Two neighbouring tryptophans stand out on the surface this binder is built to cover, on a loop of a flavodoxin-like domain-containing protein from Bacteria. Every structure and outcome here comes from computation; no assay has tested any of it.

The target chain is: MTNKIILIMMLLTCLSTPAQKKEIGEKILVVYFSHSGNTRTVAEQITRPTRADLFEIQPQEAYPTDYHSVVNQAKKEINTNHRPALKNDVQDFDKYDIIFVGSPNWWSTIAPPVATFLERHDFSGKTIVPFMTHGGGRFGHSISDMKKLCPDASFLEGLAIRDSYVNDNRQDVVKWLQTLKRLN

The binder, a 72-residue minibinder, starts as: SEKEKRRKFYDKFAPLLEKVKKKAKEKGIDPYDPKNEELIVKSVLKDLTPEEQKNLIKIYKFGNMDIYYGFE

A model of the two together, with the target as the first chain:
């Protein structure tokens, strides 16, 4: 009687020992272009609470620092659908599941270097979380333009932050991130 | 700075600029396409009050509709 109980208990422990599934958390990337530093500030505010990897998109040729010069060059590039070359790229892009994509609002859309980055990578099965810095234009057409460039991506609610508030809005970034149920 | 001056100008006229965007959209004009800049102004102007017309013309005549679009 006792030997049968011991054998059954040994069989149950062997049968009940599951293969230990390695926990694999979702990998998060924050990718952005910044000209005046505002978009970089917001990107850094996202990175810390999410523990994301951070990548700055750098065009091969820098935009001018003069305000009127960059406004005019951006208008020309956007009106012609120009795709500036990039001097860098993210390593091992395919490992990321959630990609925060940050841009200044340039003429109601994303800056051309961001468009170059979106076109060169496959976002199938990935989730994009947009964030924009703006001087009053909020998102403009940026979300619809990103969706055209990445038709196979899922999109979460984006954040549009007025450029004058980027240093004072860290709590708003945290609150926004908390609304993104996918991250929690 | 020039960017700060343009932000203050935007804030002063934000209700007008939102009205212009809404009226352009009602006319089937994309209010966010930079190629439509002149078309927006010409098409919406007659639907504004005289004071609104004066202010929109002033914004347009600064040669920079970047204020209207909220360029960052």
């Amino acid at each position: 009687m006792t030997n049968k109980i011991i054998l059954i208990m040994m069989l149950l422990t062997c049968l009940s020992t599951p293969a230990q599934k390695k926990e694999i958390g979702e990998k998060i990337l924050v990718v952005y272009f910044s000209h005046s530093g505002n978009t970089r500030t917001v990107a850094e505010q996202i990175t810390r609470p999410t523990r994301a990897d951070l990548f700055e998109i750098q065009p091969q040729e820098a935009y001018p620092t003069d305000y009127h010069s960059v406004v005019n060059q951006a208008k020309k590039e956007i009106n012609t659908n120009h795709r500036p070359a990039l001097k860098n790229d993210v390593q091992d892009f395919d490992k990321y599941d959630i990609i925060f994509v940050g841009s200044p609002n340039w003429w109601s859309t994303i800056a051309p270097p961001v468009a170059t980055f979106l076109e060169r990578h496959d976002f199938s099965g990935k989730t994009i979380v947009p964030f924009m810095t703006h001087g009053g234009g909020r998102f403009g057409h940026s979300i619809s333009d990103m969706k055209k460039l990445c038709p196979d991506a899922s999109f979460l609610e984006g954040l549009a932050i007025r450029d004058s508030y980027v240093n004072d809005n860290r709590q708003d970034v945290v609150k926004w991130l908390q609304t993104l149920k996918r991250l929690n | 700075s020039e960017k700060e001056k343009r932000r203050k100008f935007y804030d002063k006229f934000a209700p007008l600029l939102e009205k212009v965007k809404k009226k352009a959209k009602e006319k089937g004009i994309d209010p966010y396409d930079p190629k439509n800049e002149e078309l927006i102004v010409k098409s919406v102007l007659k639907d504004l009050t005289p004071e609104e017309q004066k202010n929109l013309i002033k914004i347009y005549k600064f040669g920079n509709m970047d204020i209207y679009y909220g360029f960052e």

The tryptophans are the target's Trp106 and Trp107. In the starting design, the binder's C-terminal Phe71 packs on both, and on the target's Tyr67, Val70, Val71 and Ala74. Beside it, the binder's Glu72 reaches the target's Asn38 and Thr133. At the other side, binder helix 1 meets the target's Arg162 and Asp163. This design is the first baseline. Each mutant is compared with the baseline of its moment, which changes only when a mutant is predicted to beat it.

### Mutant 1: N64K

Asn64 sits on binder helix 4 and has no steady contact with the target. The swap trades a small neutral side chain for a long, positively charged one. Is this mutant worth synthesizing if the goal is tighter binding?

Prediction: no, it probably binds worse, so the baseline stays. The model gives no reliable placement for the mutant, so its contacts can't be read and the cause stays open.

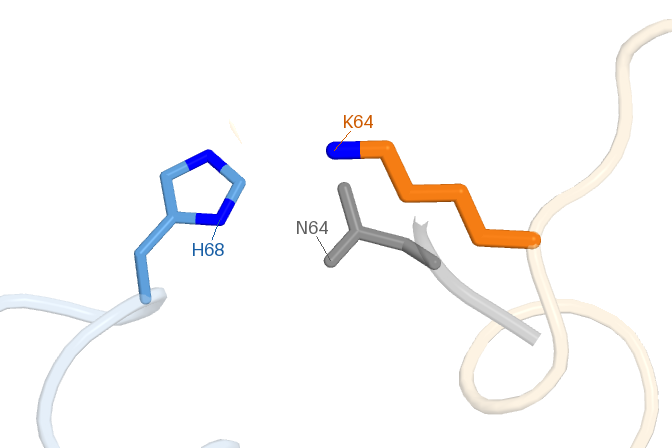
Close-up of N64K near the target's His68, with the old side chain in gray, the new one in orange and the target's residue in blue. Dashes in these pictures mark polar contacts in a single prediction; a bond that most other predictions lack is treated as absent in the text.

### Mutant 2: Y32K

Tyr32 lies in a binder loop. Its side chain packs on the target's Ser108 and Gly140, while its backbone hydrogen-bonds to Ser108. Lysine replaces the aromatic ring with a flexible charged chain. Will the target be bound less tightly?

Prediction: yes, less tightly, and the baseline is kept. No dependable pose emerges, so new contacts are unknown. A likely reason is the loss of the tyrosine ring that covers this small-residue patch.

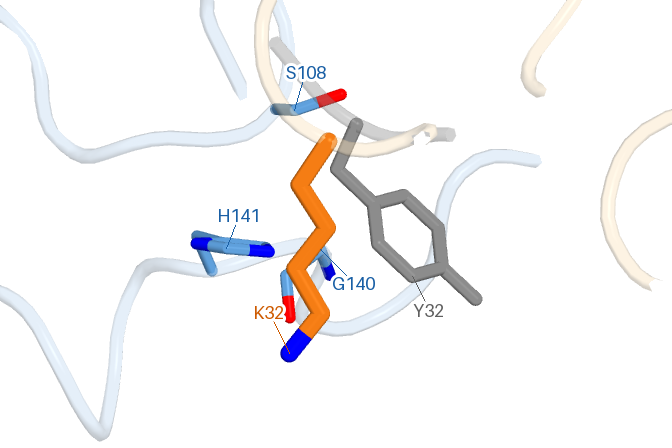
Close-up of Y32K laid onto the baseline's pose, with the target's Ser108, Gly140 and His141.

### Mutant 3: Y69S

Tyr69, on binder helix 4, packs on the target's Trp107. Serine keeps a hydroxyl but removes the ring. If this swap is introduced, should the binder improve?

Prediction: no, a decline is expected, and the baseline holds. The mutant's placement is uncertain, so contacts can't be compared. Serine is probably too small to replace the aromatic surface that tyrosine offers Trp107.

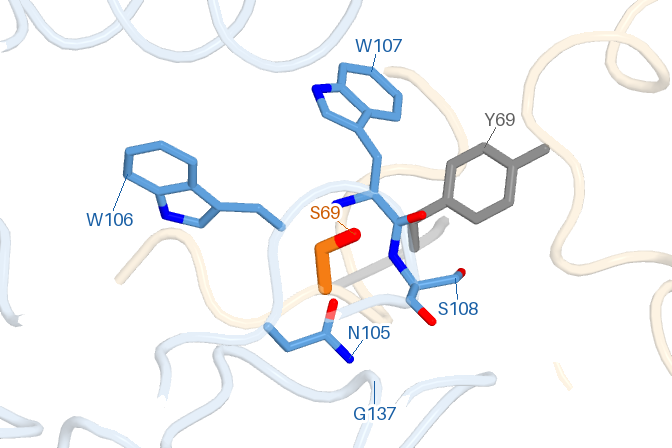
Close-up of Y69S laid onto the baseline's pose, with the target's Asn105, Trp106, Trp107, Ser108 and Gly137.

### Mutant 4: Y32F

Back to binder Tyr32, which packs on the target's Ser108 and Gly140. This time the ring stays and only the hydroxyl goes. The hydrogen bond to Ser108 comes from the backbone, so the swap does not remove its partner directly. Does binding to the target go down?

Prediction: yes, it goes down, and the baseline is unchanged. Again the pose is unreliable. Together with Y32K, this suggests that neither a polar chain nor a bare ring is enough, and that tyrosine's combination of the two matters.

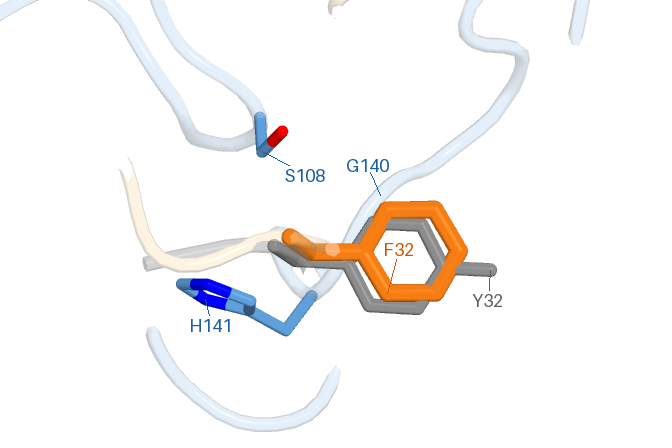
Close-up of Y32F with the target's Ser108, Gly140 and His141.

### Mutant 5: D11N

Asp11, on binder helix 1, forms a salt bridge with the target's Arg162. Asparagine is nearly the same size but has no charge. Does the mutant bind the target less or more avidly than the baseline?

Prediction: equally avidly, as far as the model can tell, so the swap is not carried forward. Asn11 hydrogen-bonds to Arg162 instead, which may make up for the lost charge pairing.

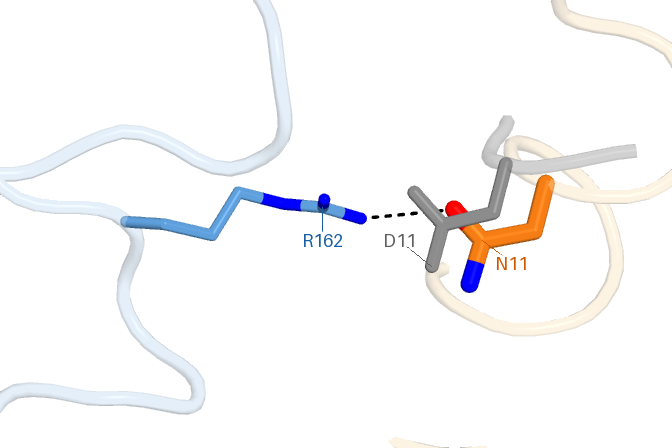
Close-up of D11N with the target's Arg162.

### Mutant 6: L17F

Leu17 is on binder helix 1, without steady contact with the target. Phenylalanine is larger and aromatic, but still nonpolar. Is this mutant worth synthesizing for tighter binding?

Prediction: yes, likely worth it, by a large margin. L17F joins the baseline. Phe17 still makes no steady target contact, and binder Glu2 even loses its packing on the target's Tyr67. The contacts therefore don't explain the gain; a benefit inside the binder itself is possible, but unproven.

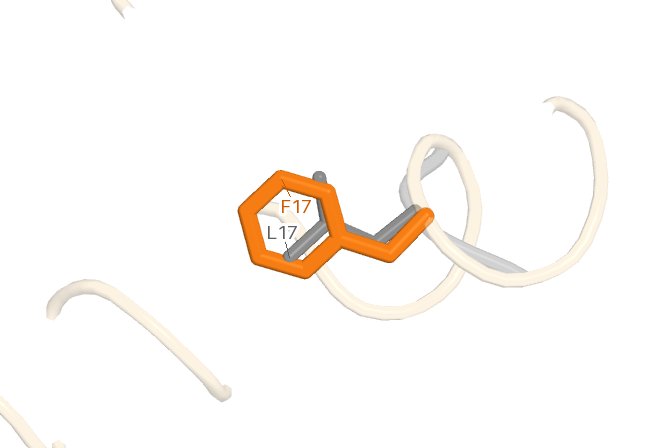
Close-up of L17F, with no target residue close enough to be drawn.

### Mutant 7: M65F

The baseline now carries L17F. Met65, on binder helix 4, makes only marginal contact with the target's Trp107. The swap puts an aromatic ring in place of a flexible nonpolar chain. Will the target be bound less tightly?

Prediction: yes, less tightly, and the baseline stays with L17F alone. Phe65 touches Trp107 no more than Met65 did. Elsewhere, binder Asp30 loses its hydrogen bond to the target's His141, which may contribute.

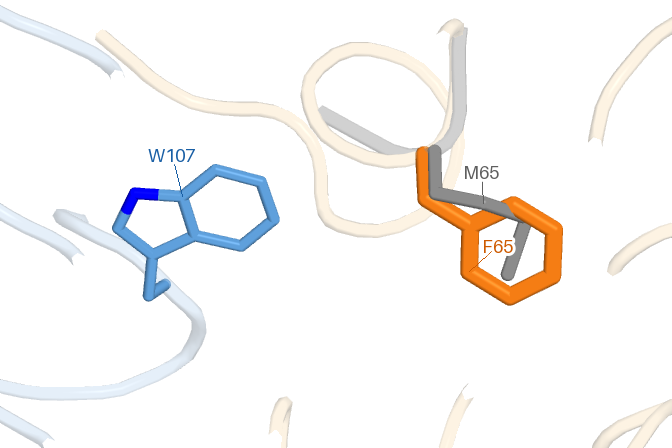
Close-up of M65F with the target's Trp107.

### Mutant 8: R6M

Arg6, on binder helix 1, packs on the target's Tyr67. Methionine is also long, but uncharged and unable to hydrogen-bond in the same way. If it is introduced, should the binder improve?

Prediction: no, expect a large decline; the baseline keeps Arg6. Met6 still packs on Tyr67, and binder Glu2 gains contacts with Tyr67 and His68. Yet Tyr32, Lys35 and Asp66 of the binder each lose some packing. Losing arginine's charge and polarity is a plausible cause.

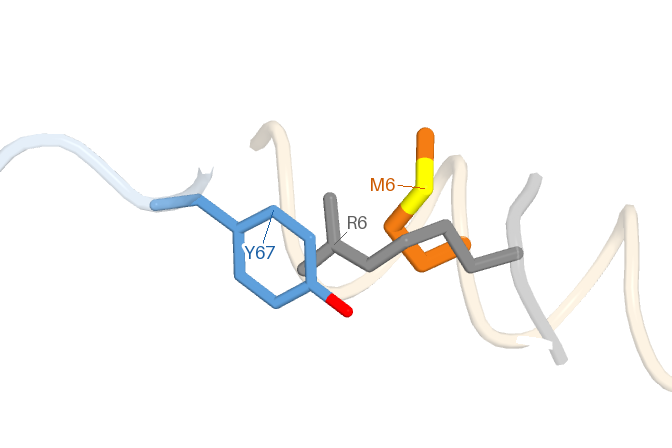
Close-up of R6M with the target's Tyr67.

### Mutant 9: E72F

Glu72, the binder's last residue, hydrogen-bonds to the target's Asn38 and Thr133 and packs on Asn38, Pro104, Thr133, His134 and Asp163. Its backbone bonds to Asn105 and Trp106. It also sits near Asp163, a like charge. After a swap to phenylalanine, does binding go down?

Prediction: yes, it goes down a great deal, and the baseline is retained. Phe72 packs only on Gly135, and binder Gly70 loses its backbone pairing with that same glycine. A nonpolar ring probably suits this largely polar pocket poorly.

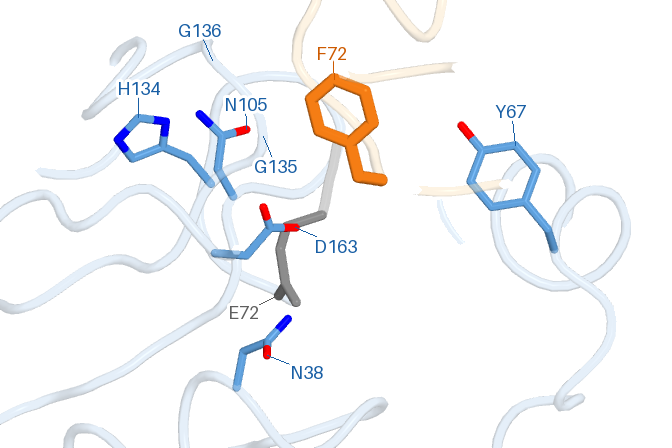
Close-up of E72F with the target's Asn38, Tyr67, Asn105, His134, Gly135, Gly136 and Asp163.

### Mutant 10: K3Y

Lys3, on binder helix 1, only grazes the target's Asn38 and Asp163. Tyrosine brings a ring and a hydroxyl but no positive charge. Does this mutant bind less or more avidly than the baseline?

Prediction: less avidly, so Lys3 remains. That is instructive, because Tyr3 gains visible contacts: a hydrogen bond to the target's His35 and packing on Tyr67. One possible reason is the loss of a positive charge near acidic Asp163.

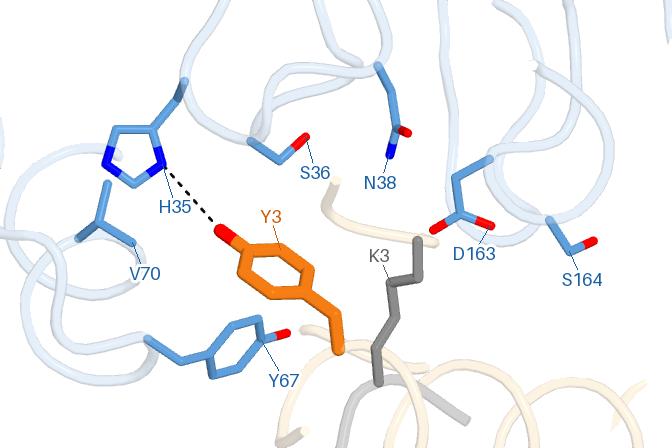
Close-up of K3Y with the target's His35, Ser36, Asn38, Tyr67, Val70, Asp163 and Ser164.

### Mutant 11: Y69L

Binder Tyr69 packs on the target's Trp107. Unlike serine, leucine offers a sizeable nonpolar side chain, though not an aromatic one. Is the mutant worth synthesizing for tighter binding?

Prediction: no, it probably binds far worse, and the baseline does not move. Leu69 still packs on Trp107, while binder Lys35 loses its packing on the target's Asn79. With Y69S also predicted worse, the likely lesson is that greasy bulk alone doesn't replace tyrosine's polar ring.

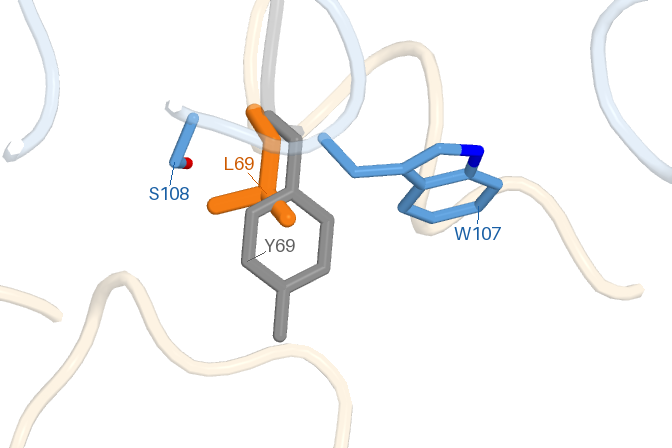
Close-up of Y69L with the target's Trp107 and Ser108.

### Mutant 12: D66Y

Asp66, on binder helix 4, hydrogen-bonds to the target's Tyr67 and packs on Tyr67, Val71 and Trp107. The swap exchanges a small acid for a large aromatic residue. Will the target be bound less tightly?

Prediction: no, much more tightly. D66Y joins L17F in the baseline. Tyr66 keeps the packing on all three residues and adds His68, while binder Arg6 gains a hydrogen bond to Tyr67. An aromatic ring probably suits this mostly aromatic and nonpolar patch better than a charged acid.

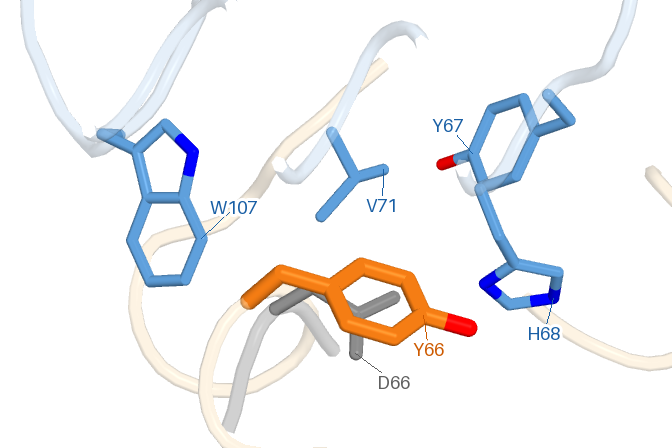
Close-up of D66Y with the target's Tyr67, His68, Val71 and Trp107.

### Mutant 13: E72Q

The baseline now holds L17F and D66Y. Binder Glu72 still bonds to the target's Asn38 and Thr133, close to like-charged Asp163. Glutamine keeps the size and drops the charge. Should the binder improve?

Prediction: no, expect a decline, and Glu72 stays. Gln72 keeps the packing and the bond to Thr133, but exchanges the one to Asn38 for one to Ser36. Its backbone also loses a bond to Tyr67. Removing the like charge near Asp163 does not pay off here, and the contacts only partly show why.

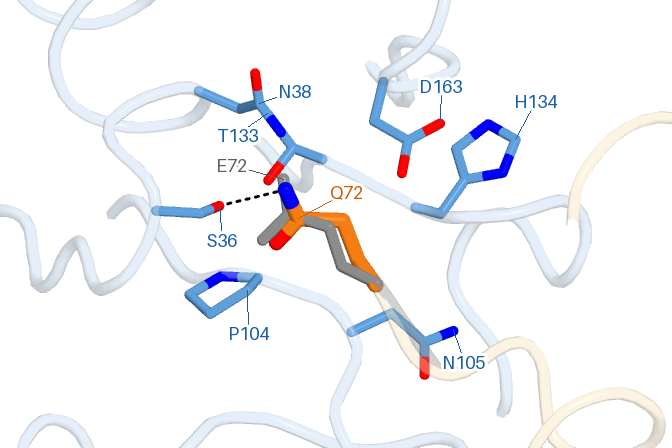
Close-up of E72Q with the target's Ser36, Asn38, Pro104, Asn105, Thr133, His134 and Asp163.

### Mutant 14: Y10M

Tyr10, on binder helix 1, packs on the target's Gly136 and its side chain hydrogen-bonds to that glycine's backbone. Methionine is nonpolar and has no hydroxyl. Does binding go down after the swap?

Prediction: yes, it goes down; the baseline is kept. Met10 still packs on Gly136, but the hydrogen bond is gone, and binder Arg7 no longer packs on the target's Arg162. The missing polar group is a likely part of the cost.

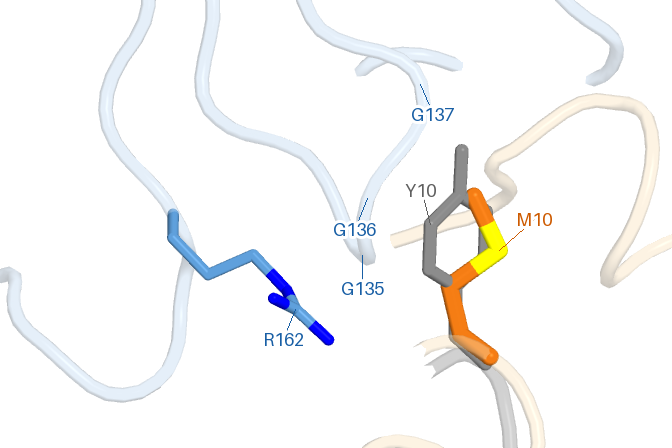
Close-up of Y10M with the target's Gly135, Gly136, Gly137 and Arg162.

### Mutant 15: F71G

Binder Phe71 packs on the target's Tyr67, Val70, Val71, Ala74, Trp106 and Trp107. Glycine removes the whole side chain. Does the mutant bind less or more avidly than the baseline?

Prediction: far less avidly, so Phe71 stays. The mutant has no trustworthy pose, but glycine has no side chain with which to fill this nonpolar, aromatic pocket, which probably accounts for much of the loss.

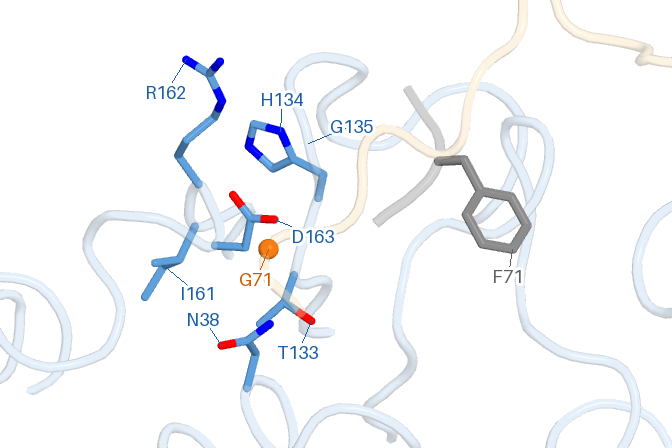
Close-up of F71G laid onto the baseline's pose, with the target's Asn38, Thr133, His134, Gly135, Ile161, Arg162 and Asp163.

### Mutant 16: R6G

Binder Arg6 now both packs on and hydrogen-bonds to the target's Tyr67. Glycine ends the side chain's role entirely. Is this mutant worth synthesizing for tighter binding?

Prediction: no, it probably binds far worse, and the baseline is untouched. Gly6 has no steady target contact. Binder Glu2 and Lys3 move onto Tyr67, but apparently don't compensate. Like R6M, this points to arginine's long, charged side chain.

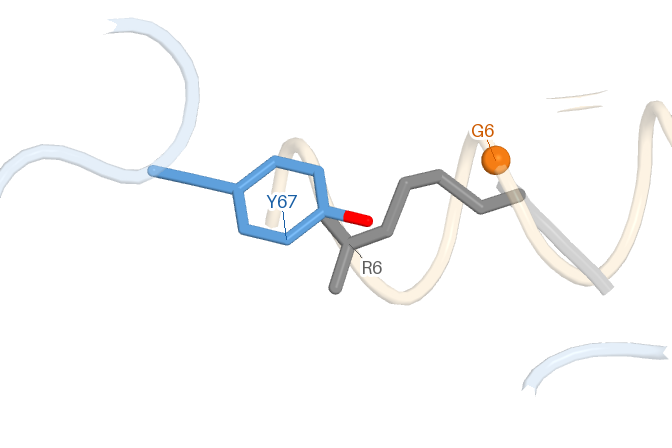
Close-up of R6G with the target's Tyr67.

### Mutant 17: G70K

Gly70, in the binder's C-terminal loop, pairs backbone to backbone with the target's Gly135. Lysine adds a long charged side chain. Will the target be bound less tightly?

Prediction: yes, much less tightly, so Gly70 is retained. No clear pose is available to show what happens to the pairing. The added bulk may be hard to fit at this close backbone contact.

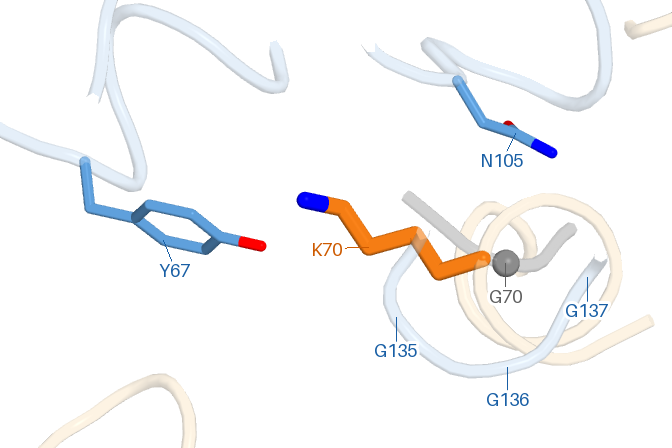
Close-up of G70K laid onto the baseline's pose, with the target's Tyr67, Asn105, Gly135, Gly136 and Gly137.

### Mutant 18: E72M

Binder Glu72 keeps its bonds to the target's Asn38 and Thr133 and its packing around them. Methionine is similar in length, but nonpolar. Should the binder improve?

Prediction: no, a decline is expected, and the baseline stands. Met72 packs on the same five residues and keeps the backbone pairing with Asn105, but both side-chain hydrogen bonds disappear. Their loss is a reasonable explanation.

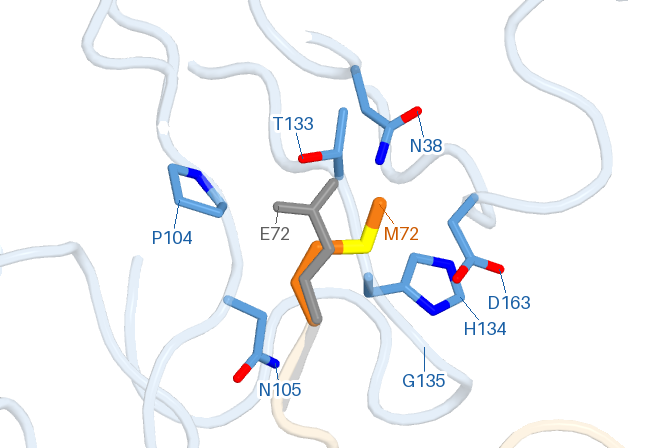
Close-up of E72M with the target's Asn38, Pro104, Asn105, Thr133, His134, Gly135 and Asp163.

### The overall best

The best design carries two swaps, L17F and D66Y, and is predicted to bind far better than the start. Its sequence is: SEKEKRRKFYDKFAPLFEKVKKKAKEKGIDPYDPKNEELIVKSVLKDLTPEEQKNLIKIYKFGNMYIYYGFE

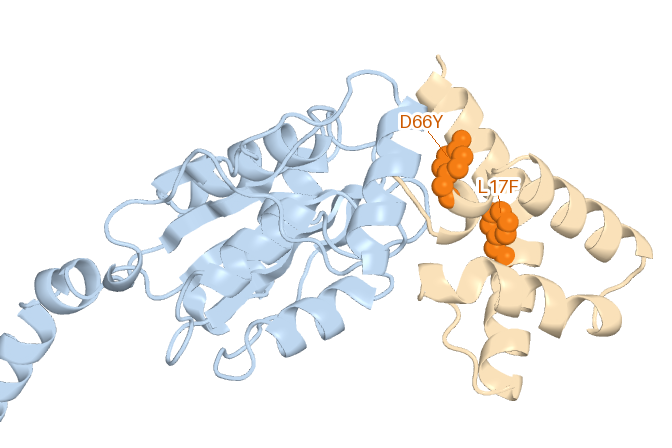
The whole final complex, with the target in pale blue, the binder in pale orange and the side chains that differ from the start as orange spheres.

### What this target wants from a binder

Around the target's Tyr67, Val71, Trp106 and Trp107, the predictions favor aromatic side chains: Phe71, Tyr69 and the introduced Tyr66. At 69, neither serine nor leucine is an adequate substitute. Tyrosine is also favored at 32 and 10, where the binder meets Ser108, Gly140 and Gly136 of the target.

The rim asks for polarity. Arginine is favored at 6, beside Tyr67, and glutamate at 72, where phenylalanine, glutamine and methionine all look worse. Lysine at 3 is preferred to tyrosine. At 11, opposite Arg162, aspartate and asparagine look equivalent. Gly70 is best left without a side chain.

The predictions advise against trading these polar residues for greasy ones, and against judging a swap by contacts alone: K3Y gains contacts and looks worse, while L17F gains none and looks far better.